Student: The target is the uncharacterized protein MT0529 from Mycobacterium tuberculosis.

Target sequence: MSRPQVELLTRAGCAICVRVAEQLAELSSELGFDMMTIDVDVAASTGNPGLRAEFGDRLPVVLLDGREHSYWEVDEHRLRADIARSTFGSPPDKRLP

Starting nanobody sequence: DVQLVESGGGLVQPGGSLRLSCAASGFTSNNYLIGWFRQAPGKEREFIGAINLKTDNAFYAVSVKGRFTISRDNSKNTLYLQMNSLRPEDTAVYYCAAVAISPKEGTNEVYWGQGTLVTVSS

Computed backbone of the complex, before any changes:
Amino acid sequence: MSRPQVELLTRAGCAICVRVAEQLAELSSELGFDMMTIDVDVAASTGNPGLRAEFGDRLPVVLLDGREHSYWEVDEHRLRADIARSTFGSPPDKRLP
Amino acid sequence: DVQLVESGGGLVQPGGSLRLSCAASGFTSNNYLIGWFRQAPGKEREFIGAINLKTDNAFYAVSVKGRFTISRDNSKNTLYLQMNSLRPEDTAVYYCAAVAISPKEGTNEVYWGQGTLVTVSS
Repeated sequence: MSRPQVELLTRAGCAICVRVAEQLAELSSELGFDMMTIDVDVAASTGNPGLRAEFGDRLPVVLLDGREHSYWEVDEHRLRADIARSTFGSPPDKRLP
Repeated sequence: DVQLVESGGGLVQPGGSLRLSCAASGFTSNNYLIGWFRQAPGKEREFIGAINLKTDNAFYAVSVKGRFTISRDNSKNTLYLQMNSLRPEDTAVYYCAAVAISPKEGTNEVYWGQGTLVTVSS
């Protein structure tokens, strides 16, 4: 199964963004998801203004597989459950009635 | 070779308790996540809870909200799912699963048990 993709939307000078990035990095090691950080101002200046337009008023924002999962903080309980569901995928076809 | 064998399923009355076991073998390291899932007829698979073997951190889906607990025996070769305050909607085939966690890119390798049926009915 492809690994879950977590994106952290950030801005320069954001102390909360740094803490959230560190938390996500630890979770990535534990849960096996990929993560990357996106500076929304850089993205806008390089041709992708949509992230800043949609999310720029509530950074940091955590996206899971391209969809907003939380903002300002990691919703760790819900993220762990969602990552686990995605990581394990579907069980083998089974003898369900 | 990772192998997982569930046991302990059966018929139980609402409000009752049941403990499932997952006998696990073949781990090559401690970098595994081991979880419990269930699937009711005609429904999608539902995540219940998991434990990370490296950190011993357990976590749970909201739907089982303090009713279910994952534990390990002293040898750490068997995981348990203690289910309390069972309800008819807990009726499902319960699966144990393990994933070898890669710290970097690529895909995670997933192993599934055969499942054990739990029926909660009056």

Tutor: Every structure and outcome here reflects how a prediction model sees the interface, and none is a laboratory measurement.

Student: In the first round, is N57I+G106P expected to increase the binder's affinity for the target?

Tutor: No; essentially no change is expected, so the starting design remains the parent sequence. Numbering sequentially along each chain, binder position 57 lies in CDR2 and only grazes target Glu30 and Arg80, as either Asn or Ile. In CDR3, proline at 106 trades glycine's faint contact with target Arg3 for an equally faint one with Met1.

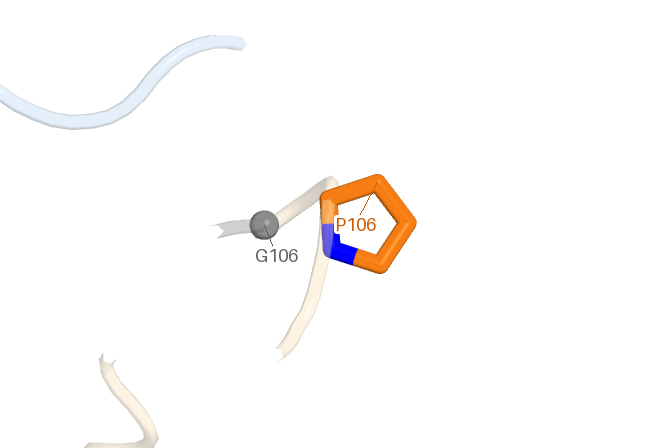
G106P, with the old residue gray and the new one orange; target residues, blue in other close-ups, are too distant to be drawn. Throughout, dashed lines are the polar contacts of just the one model drawn; the text counts only contacts that most of the models share.

Student: Is V99A+K104E a gain-of-affinity pair?

Tutor: No, predicted affinity is about the same, and neither mutation is kept. In CDR3, Val99 rests against target Thr87 and Phe88, while the smaller Ala reaches only Phe88. Binder Glu104 loses the backbone hydrogen bond that Lys104 makes to target Arg3. Both lost contacts seem dispensable here.

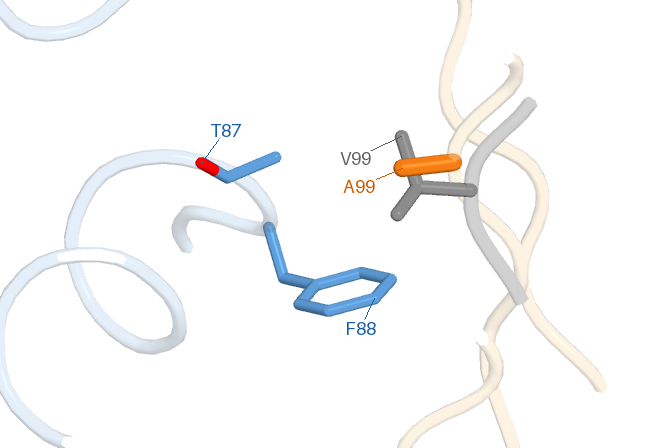
V99A beside target Thr87 and Phe88.

Student: Y32I+F59A+G106P: good idea or bad idea for binding?

Tutor: Neither, really. Modelled binding holds steady, and the parent sequence stays. CDR2's Phe59 lies against target Leu31, Arg80 and Ala84, whereas Ala59 meets Arg80 and Ala81. Position 32 in CDR1 has no lasting contact either way, and binder Pro106 just brushes the target's N-terminus. The binder also shifts, bringing its Leu33 against target Ala84 and Thr87, which may offset the missing ring.

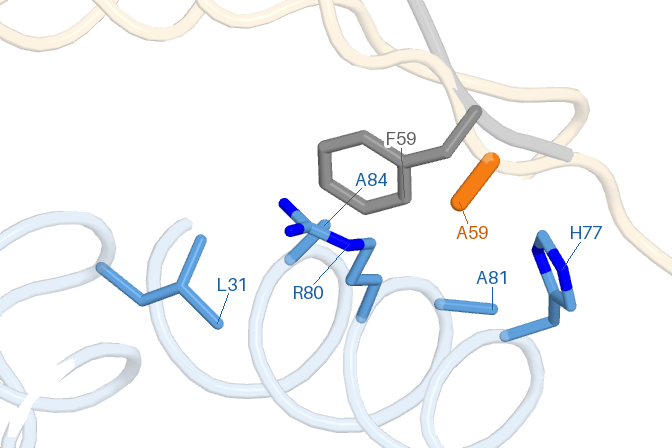
F59A with target Leu31, His77, Arg80, Ala81 and Ala84.

Student: True or false: relative to the parent sequence, S102D+K104D would favor binding.

Tutor: False; predicted binding is about the same, so the pair is dropped. Acidic residues in CDR3 might seem suited to target Arg3, but no salt bridge appears. Binder Asp102 keeps serine's backbone hydrogen bond to Arg3, which needs no particular side chain, while position 104 loses its bond and any stable contact.

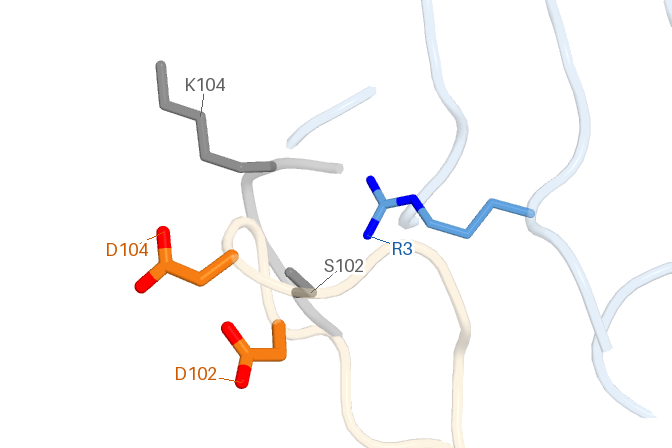
S102D+K104D near target Arg3.

Student: So if I introduce Y32I+K54R, does binding go down?

Tutor: No, it is predicted to go up, and this becomes the parent sequence. Binder position 32 still has no consistent contact. In CDR2, Lys54 has none either, but Arg54 lightly reaches target Ser29 and Glu30. Nearby, binder Thr55 gains a hydrogen bond to Glu30, and binder Asn31 one to the backbone of Ser29. The loops may be settling better against this target helix, though neither mutation can take sole credit.

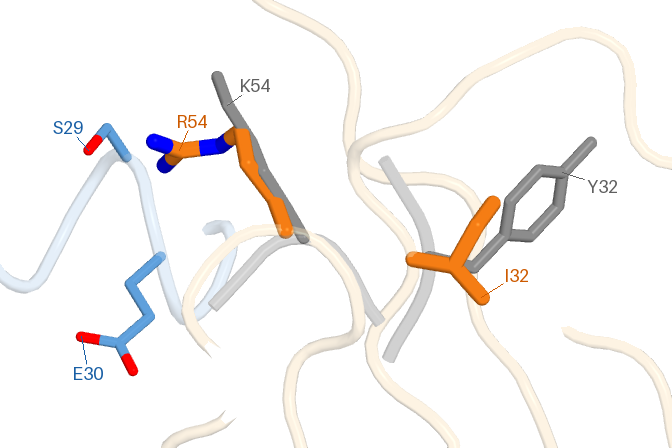
Y32I+K54R with target Ser29 and Glu30.

Student: Comment on whether S29T+N57I+G106P favors or disfavors binding.

Tutor: It disfavors binding in the prediction and is discarded. In this parent sequence, binder Asn57 hydrogen-bonds to target Glu30. Ile can only lean against it, and binder Thr55 loses its hold on Glu30 too, plausibly leaving the carboxylate short of partners. Binder Pro106 also gives up glycine's backbone bond with target Arg3. The binder's own position 29, in CDR1, stays out of the interface.

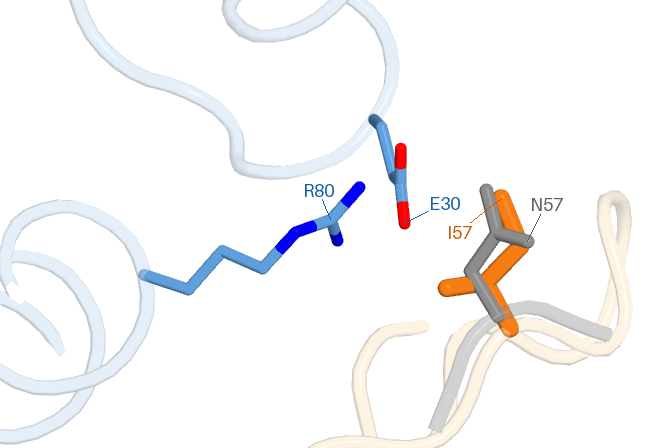
N57I with target Glu30 and Arg80.

Student: Is N52S+V99A+G106P expected to increase affinity?

Tutor: Yes, an increase is expected, and all three join the parent sequence. The contacts don't explain it. In CDR2, Ser52 still touches target Glu30 but lacks asparagine's hydrogen bond to its backbone. Binder Ala99 keeps target Phe88 and loses Thr87, while binder Pro106 exchanges a backbone bond with target Arg3 for glancing contacts. Proline may stiffen CDR3, but earlier combinations containing it bring no gain.

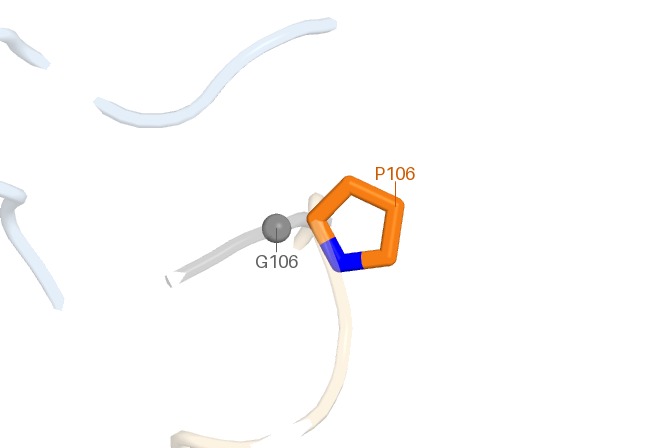
G106P, with no target residue near enough to be drawn.

Student: Is N57D+A98M a gain-of-affinity pair?

Tutor: No, it sharply reduces predicted affinity and is not kept. Binder Asn57 hydrogen-bonds to target Glu30, whereas Asp places a negative charge beside it. That repulsion probably outweighs the new salt bridge to target Arg80. In CDR3, position 98 only skims target Phe88 as either Ala or Met, although methionine's bulk could share the blame.

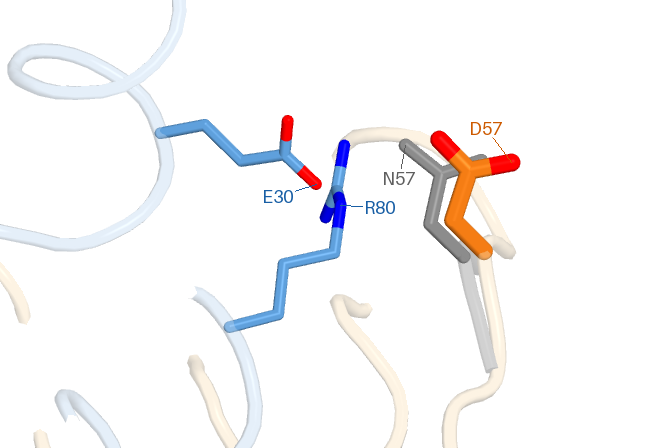
N57D with target Glu30 and Arg80.

Student: P103D+E105D: good idea or bad idea for binding?

Tutor: Neither. Computed binding holds steady, and the parent sequence is unchanged. Both CDR3 positions have only marginal contact with target Arg3, before and after. Again, placing aspartates near that arginine produces no salt bridge.

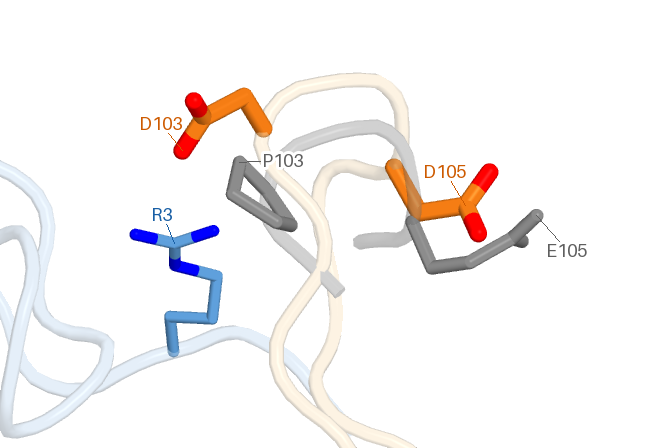
P103D+E105D near target Arg3.

Student: True or false: A97I+I101Q would favor binding over the parent sequence.

Tutor: False; binding is expected to stay level, so neither CDR3 mutation carries forward. Binder position 97 sits against target Phe88 as either Ala or Ile. Binder Ile101 contacts target Leu31 and Gly32, while Gln lies along Arg3 and hydrogen-bonds to the Gly32 backbone. This looks like an even exchange of nonpolar contact for polar contact.

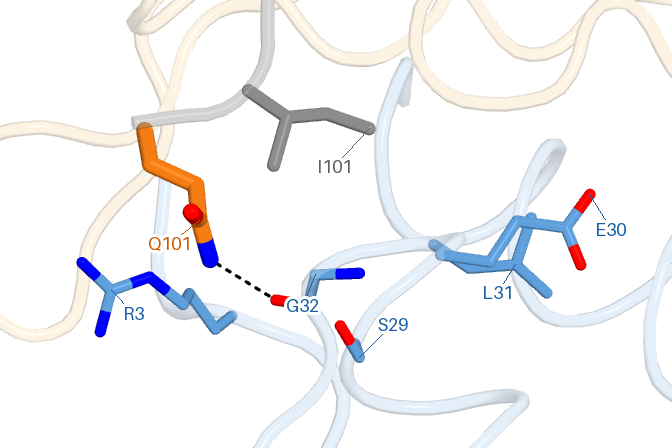
I101Q with target Arg3 and Ser29 through Gly32.

Student: If I introduce R54L+T107L, does binding go down?

Tutor: Yes, predicted binding drops steeply, and the parent sequence stands. Binder Arg54 hydrogen-bonds to target Ser29. Leucine's side chain cannot, and it offers no positive charge near target Glu30. In CDR3, Leu107 extends threonine's contact with target Met1 to Ser2. Losing the arginine seems the likelier cause, but the two mutations are not separated.

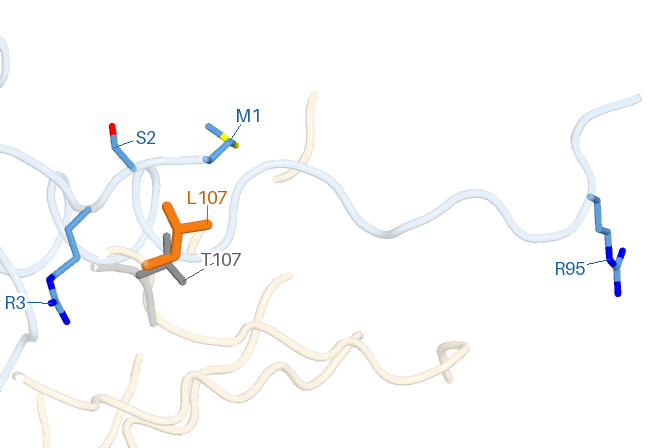
T107L with target Met1, Ser2, Arg3 and Arg95.

Student: Does S52N+R54E+A99D favor or disfavor binding?

Tutor: It disfavors modelled binding and is set aside. Binder Asn52 regains its bond to the backbone of target Glu30, but binder Glu54 loses the bond to target Ser29 and disengages, perhaps repelled by the acidic helix. Binder Asp99 touches target Thr87 as well as Phe88, yet a carboxylate against an aromatic ring may be costly to strip of water.

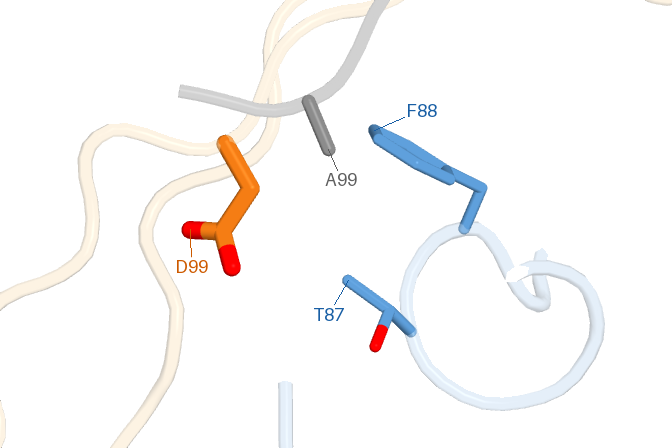
A99D beside target Thr87 and Phe88.

Student: Is P106G+N108W expected to increase affinity?

Tutor: No; a decrease is expected, so both are dropped. In CDR3, Asn108 contacts target Arg3 and hydrogen-bonds to the Gly32 backbone. Trp loses that bond but spreads over target Arg3, Pro4, Gly32 and Thr87 and forms a backbone bond with Met1. Binder Gly106 recovers its backbone bond with Arg3. However, binder Ile101 leaves target Leu31, so the large ring may win its contacts at its neighbors' expense.

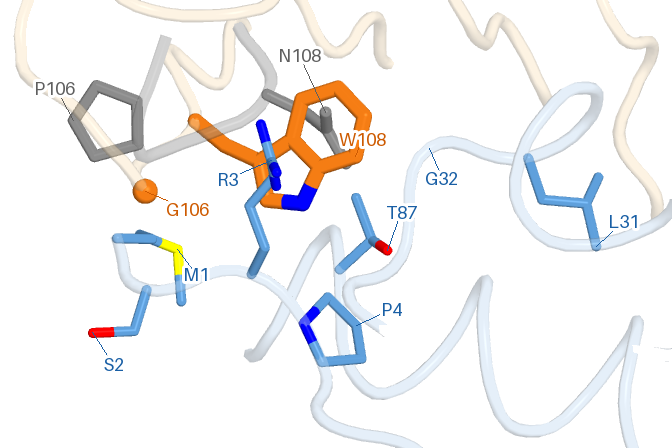
P106G+N108W with target Met1 through Pro4, Leu31, Gly32 and Thr87.

Student: Is N57I+F59A a gain-of-affinity pair?

Tutor: Yes, predicted affinity improves, giving a new parent sequence. Binder Ile57 gives up asparagine's hydrogen bond to target Glu30 and rests against Arg80, whose long side chain offers nonpolar surface. Binder Ala59 loses the ring's contacts with target Leu31 and Ala84, keeps Arg80 and Ala81, and adds His77. Meanwhile, binder Ser52 gains a hydrogen bond to Glu30, and binder Leu33 covers Ala84. Both mutations appear in earlier rounds without a gain, so they may depend on each other or on inherited residues such as Ser52.

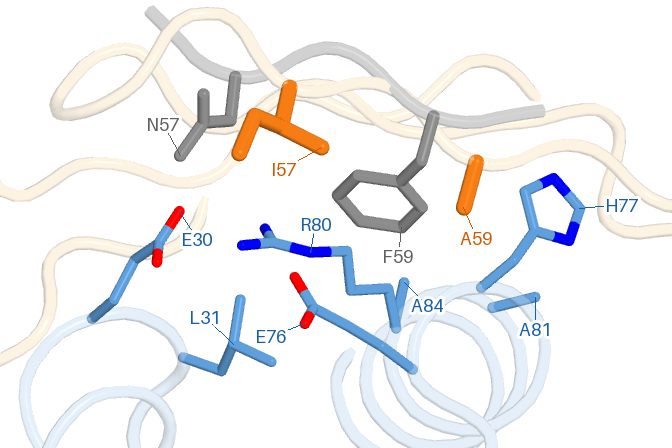
N57I+F59A with target Glu30, Leu31, His77, Arg80, Ala81 and Ala84.

Student: A59F+T107E: good idea or bad idea for binding?

Tutor: Bad idea by the prediction; binding drops, and neither is kept. Restoring binder Phe59 regains target Ala84 but loses the packing with His77. Binder Glu107 keeps threonine's contact with target Met1 and adds a hydrogen bond to its backbone, while binder Asn108 comes away from target Arg3. The result is consistent with a small residue at 59 fitting better beside the binder's Ile57.

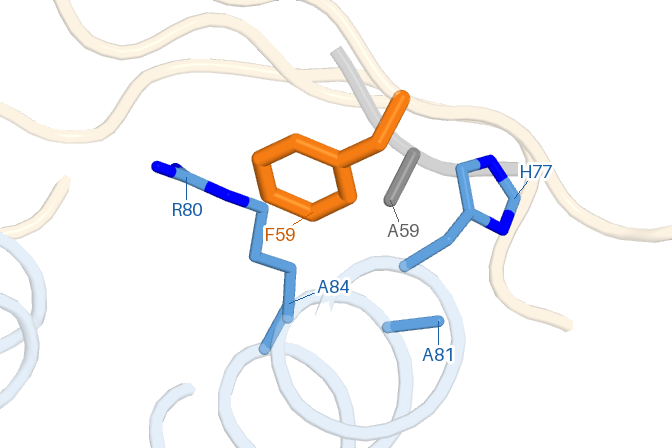
A59F with target His77, Arg80, Ala81 and Ala84.

Student: True or false: relative to the parent sequence, T55R+P106G would favor binding.

Tutor: False; computed binding hardly moves, and the parent sequence stays. Binder Arg55 replaces threonine's hydrogen bond to target Glu30 with a salt bridge, but also approaches the positive target Arg80, so attraction and repulsion may cancel. In this background, binder position 106 makes its backbone bond with target Arg3 as either Pro or Gly.

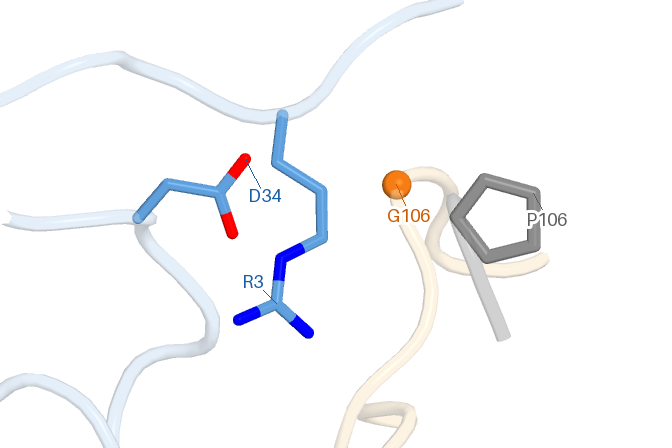
P106G with target Arg3 and Asp34.

Student: So if I introduce I57S+I101N, does binding go down?

Tutor: Yes, a large drop is predicted, and the pair is rejected. Binder Ser57 still meets target Arg80, but offers much less nonpolar surface than Ile. Binder Asn101 keeps target Gly32 and bonds to the Glu30 backbone, while losing Leu31. Binder Asn31 also loses its bond to target Ser29. Since the binder tolerates polar Gln101 in an earlier round, position 57 or the combined loss of both isoleucines may matter more.

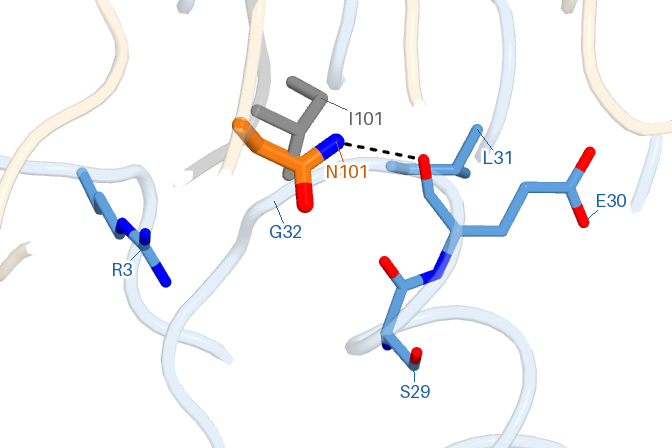
I101N with target Arg3 and Ser29 through Gly32.

Student: Comment on whether S52A+L53W+T107E favors or disfavors binding.

Tutor: It disfavors predicted binding and is not carried forward. Binder Ala52 still touches target Glu30, but lacks the hydroxyl that serine uses to hydrogen-bond to it, a plausible source of the loss. Neighboring position 53 makes no sustained contact as Leu or Trp, though its size could affect the loop. Binder Glu107 again adds a bond to the backbone of target Met1.

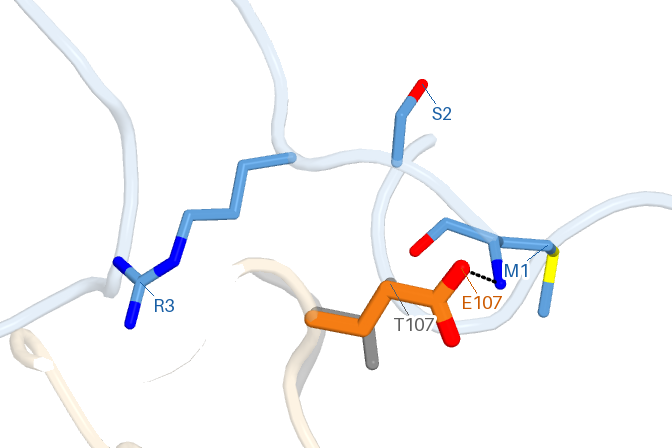
T107E with target Met1, Ser2 and Arg3.

Student: Is R54K+T107E expected to increase affinity?

Tutor: No; no real change is expected, so the parent sequence remains. Binder Lys54 loses arginine's hydrogen bonds to target Ser29 but stays against Glu30, suggesting that positive charge matters more than those bonds. Binder Glu107 bonds to target Met1 as before. Its presence in this neutral round hints that its partner mutations cause the earlier losses.

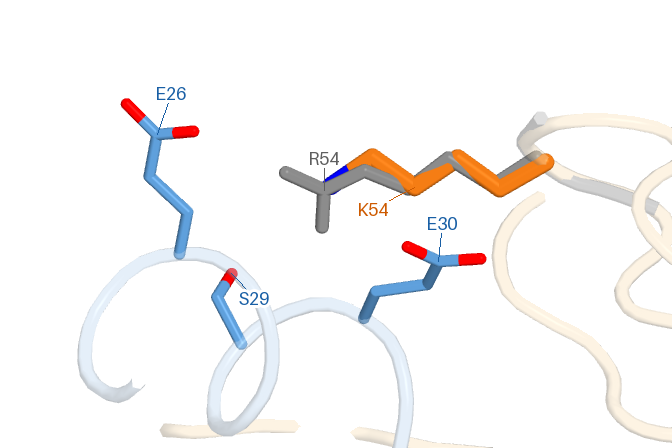
R54K with target Glu26, Ser29 and Glu30.

Student: Which design comes out best overall?

Tutor: The one from the N57I+F59A round, which is predicted to bind far better than the start. It carries Y32I+N52S+K54R+N57I+F59A+V99A+G106P.

Final sequence: DVQLVESGGGLVQPGGSLRLSCAASGFTSNNILIGWFRQAPGKEREFIGAISLRTDIAAYAVSVKGRFTISRDNSKNTLYLQMNSLRPEDTAVYYCAAAAISPKEPTNEVYWGQGTLVTVSS

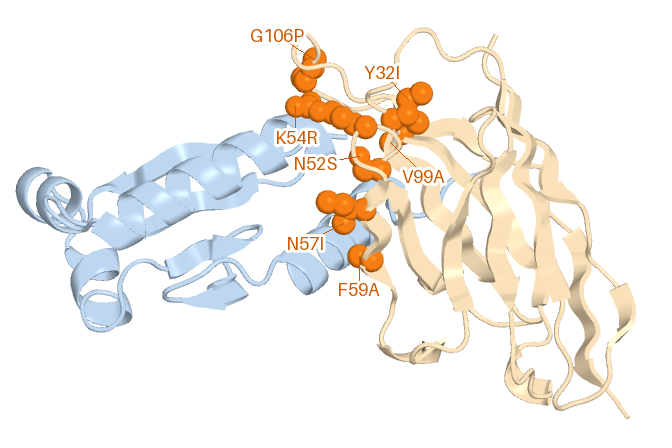
The final complex, with the target pale blue, the binder pale orange and the side chains that differ from the start as orange spheres.

Student: What does this target want from a binder?

Tutor: The predictions favor a hydrophobic cradle for target Phe88, supplied by binder Leu33, Phe37, Ala97, Ala99, Val110 and Trp112. Along the target helix from His77 to Arg85, they favor the binder's nonpolar Ile57 paired with a small Ala59, supported by framework Phe47 and the Tyr60 backbone.

Around target Ser29 and Glu30, they favor hydrogen-bond donors and positive charge: binder Asn31, Ser52 and Thr55, with Arg or Lys at 54. CDR3 holds target Arg3 largely through backbone bonds at binder positions 102 and 106, while its Ile101 and Asn108 meet the target around Leu31 and Gly32.

Because the mutations come in groups, individual preferences are inferences. Still, the predictions argue against giving the binder Leu or Glu at 54, Asp at 57 or 99, Ala at 52, Trp at 108, or small polar residues at both 57 and 101. They also give no reward for adding acidic side chains near target Arg3.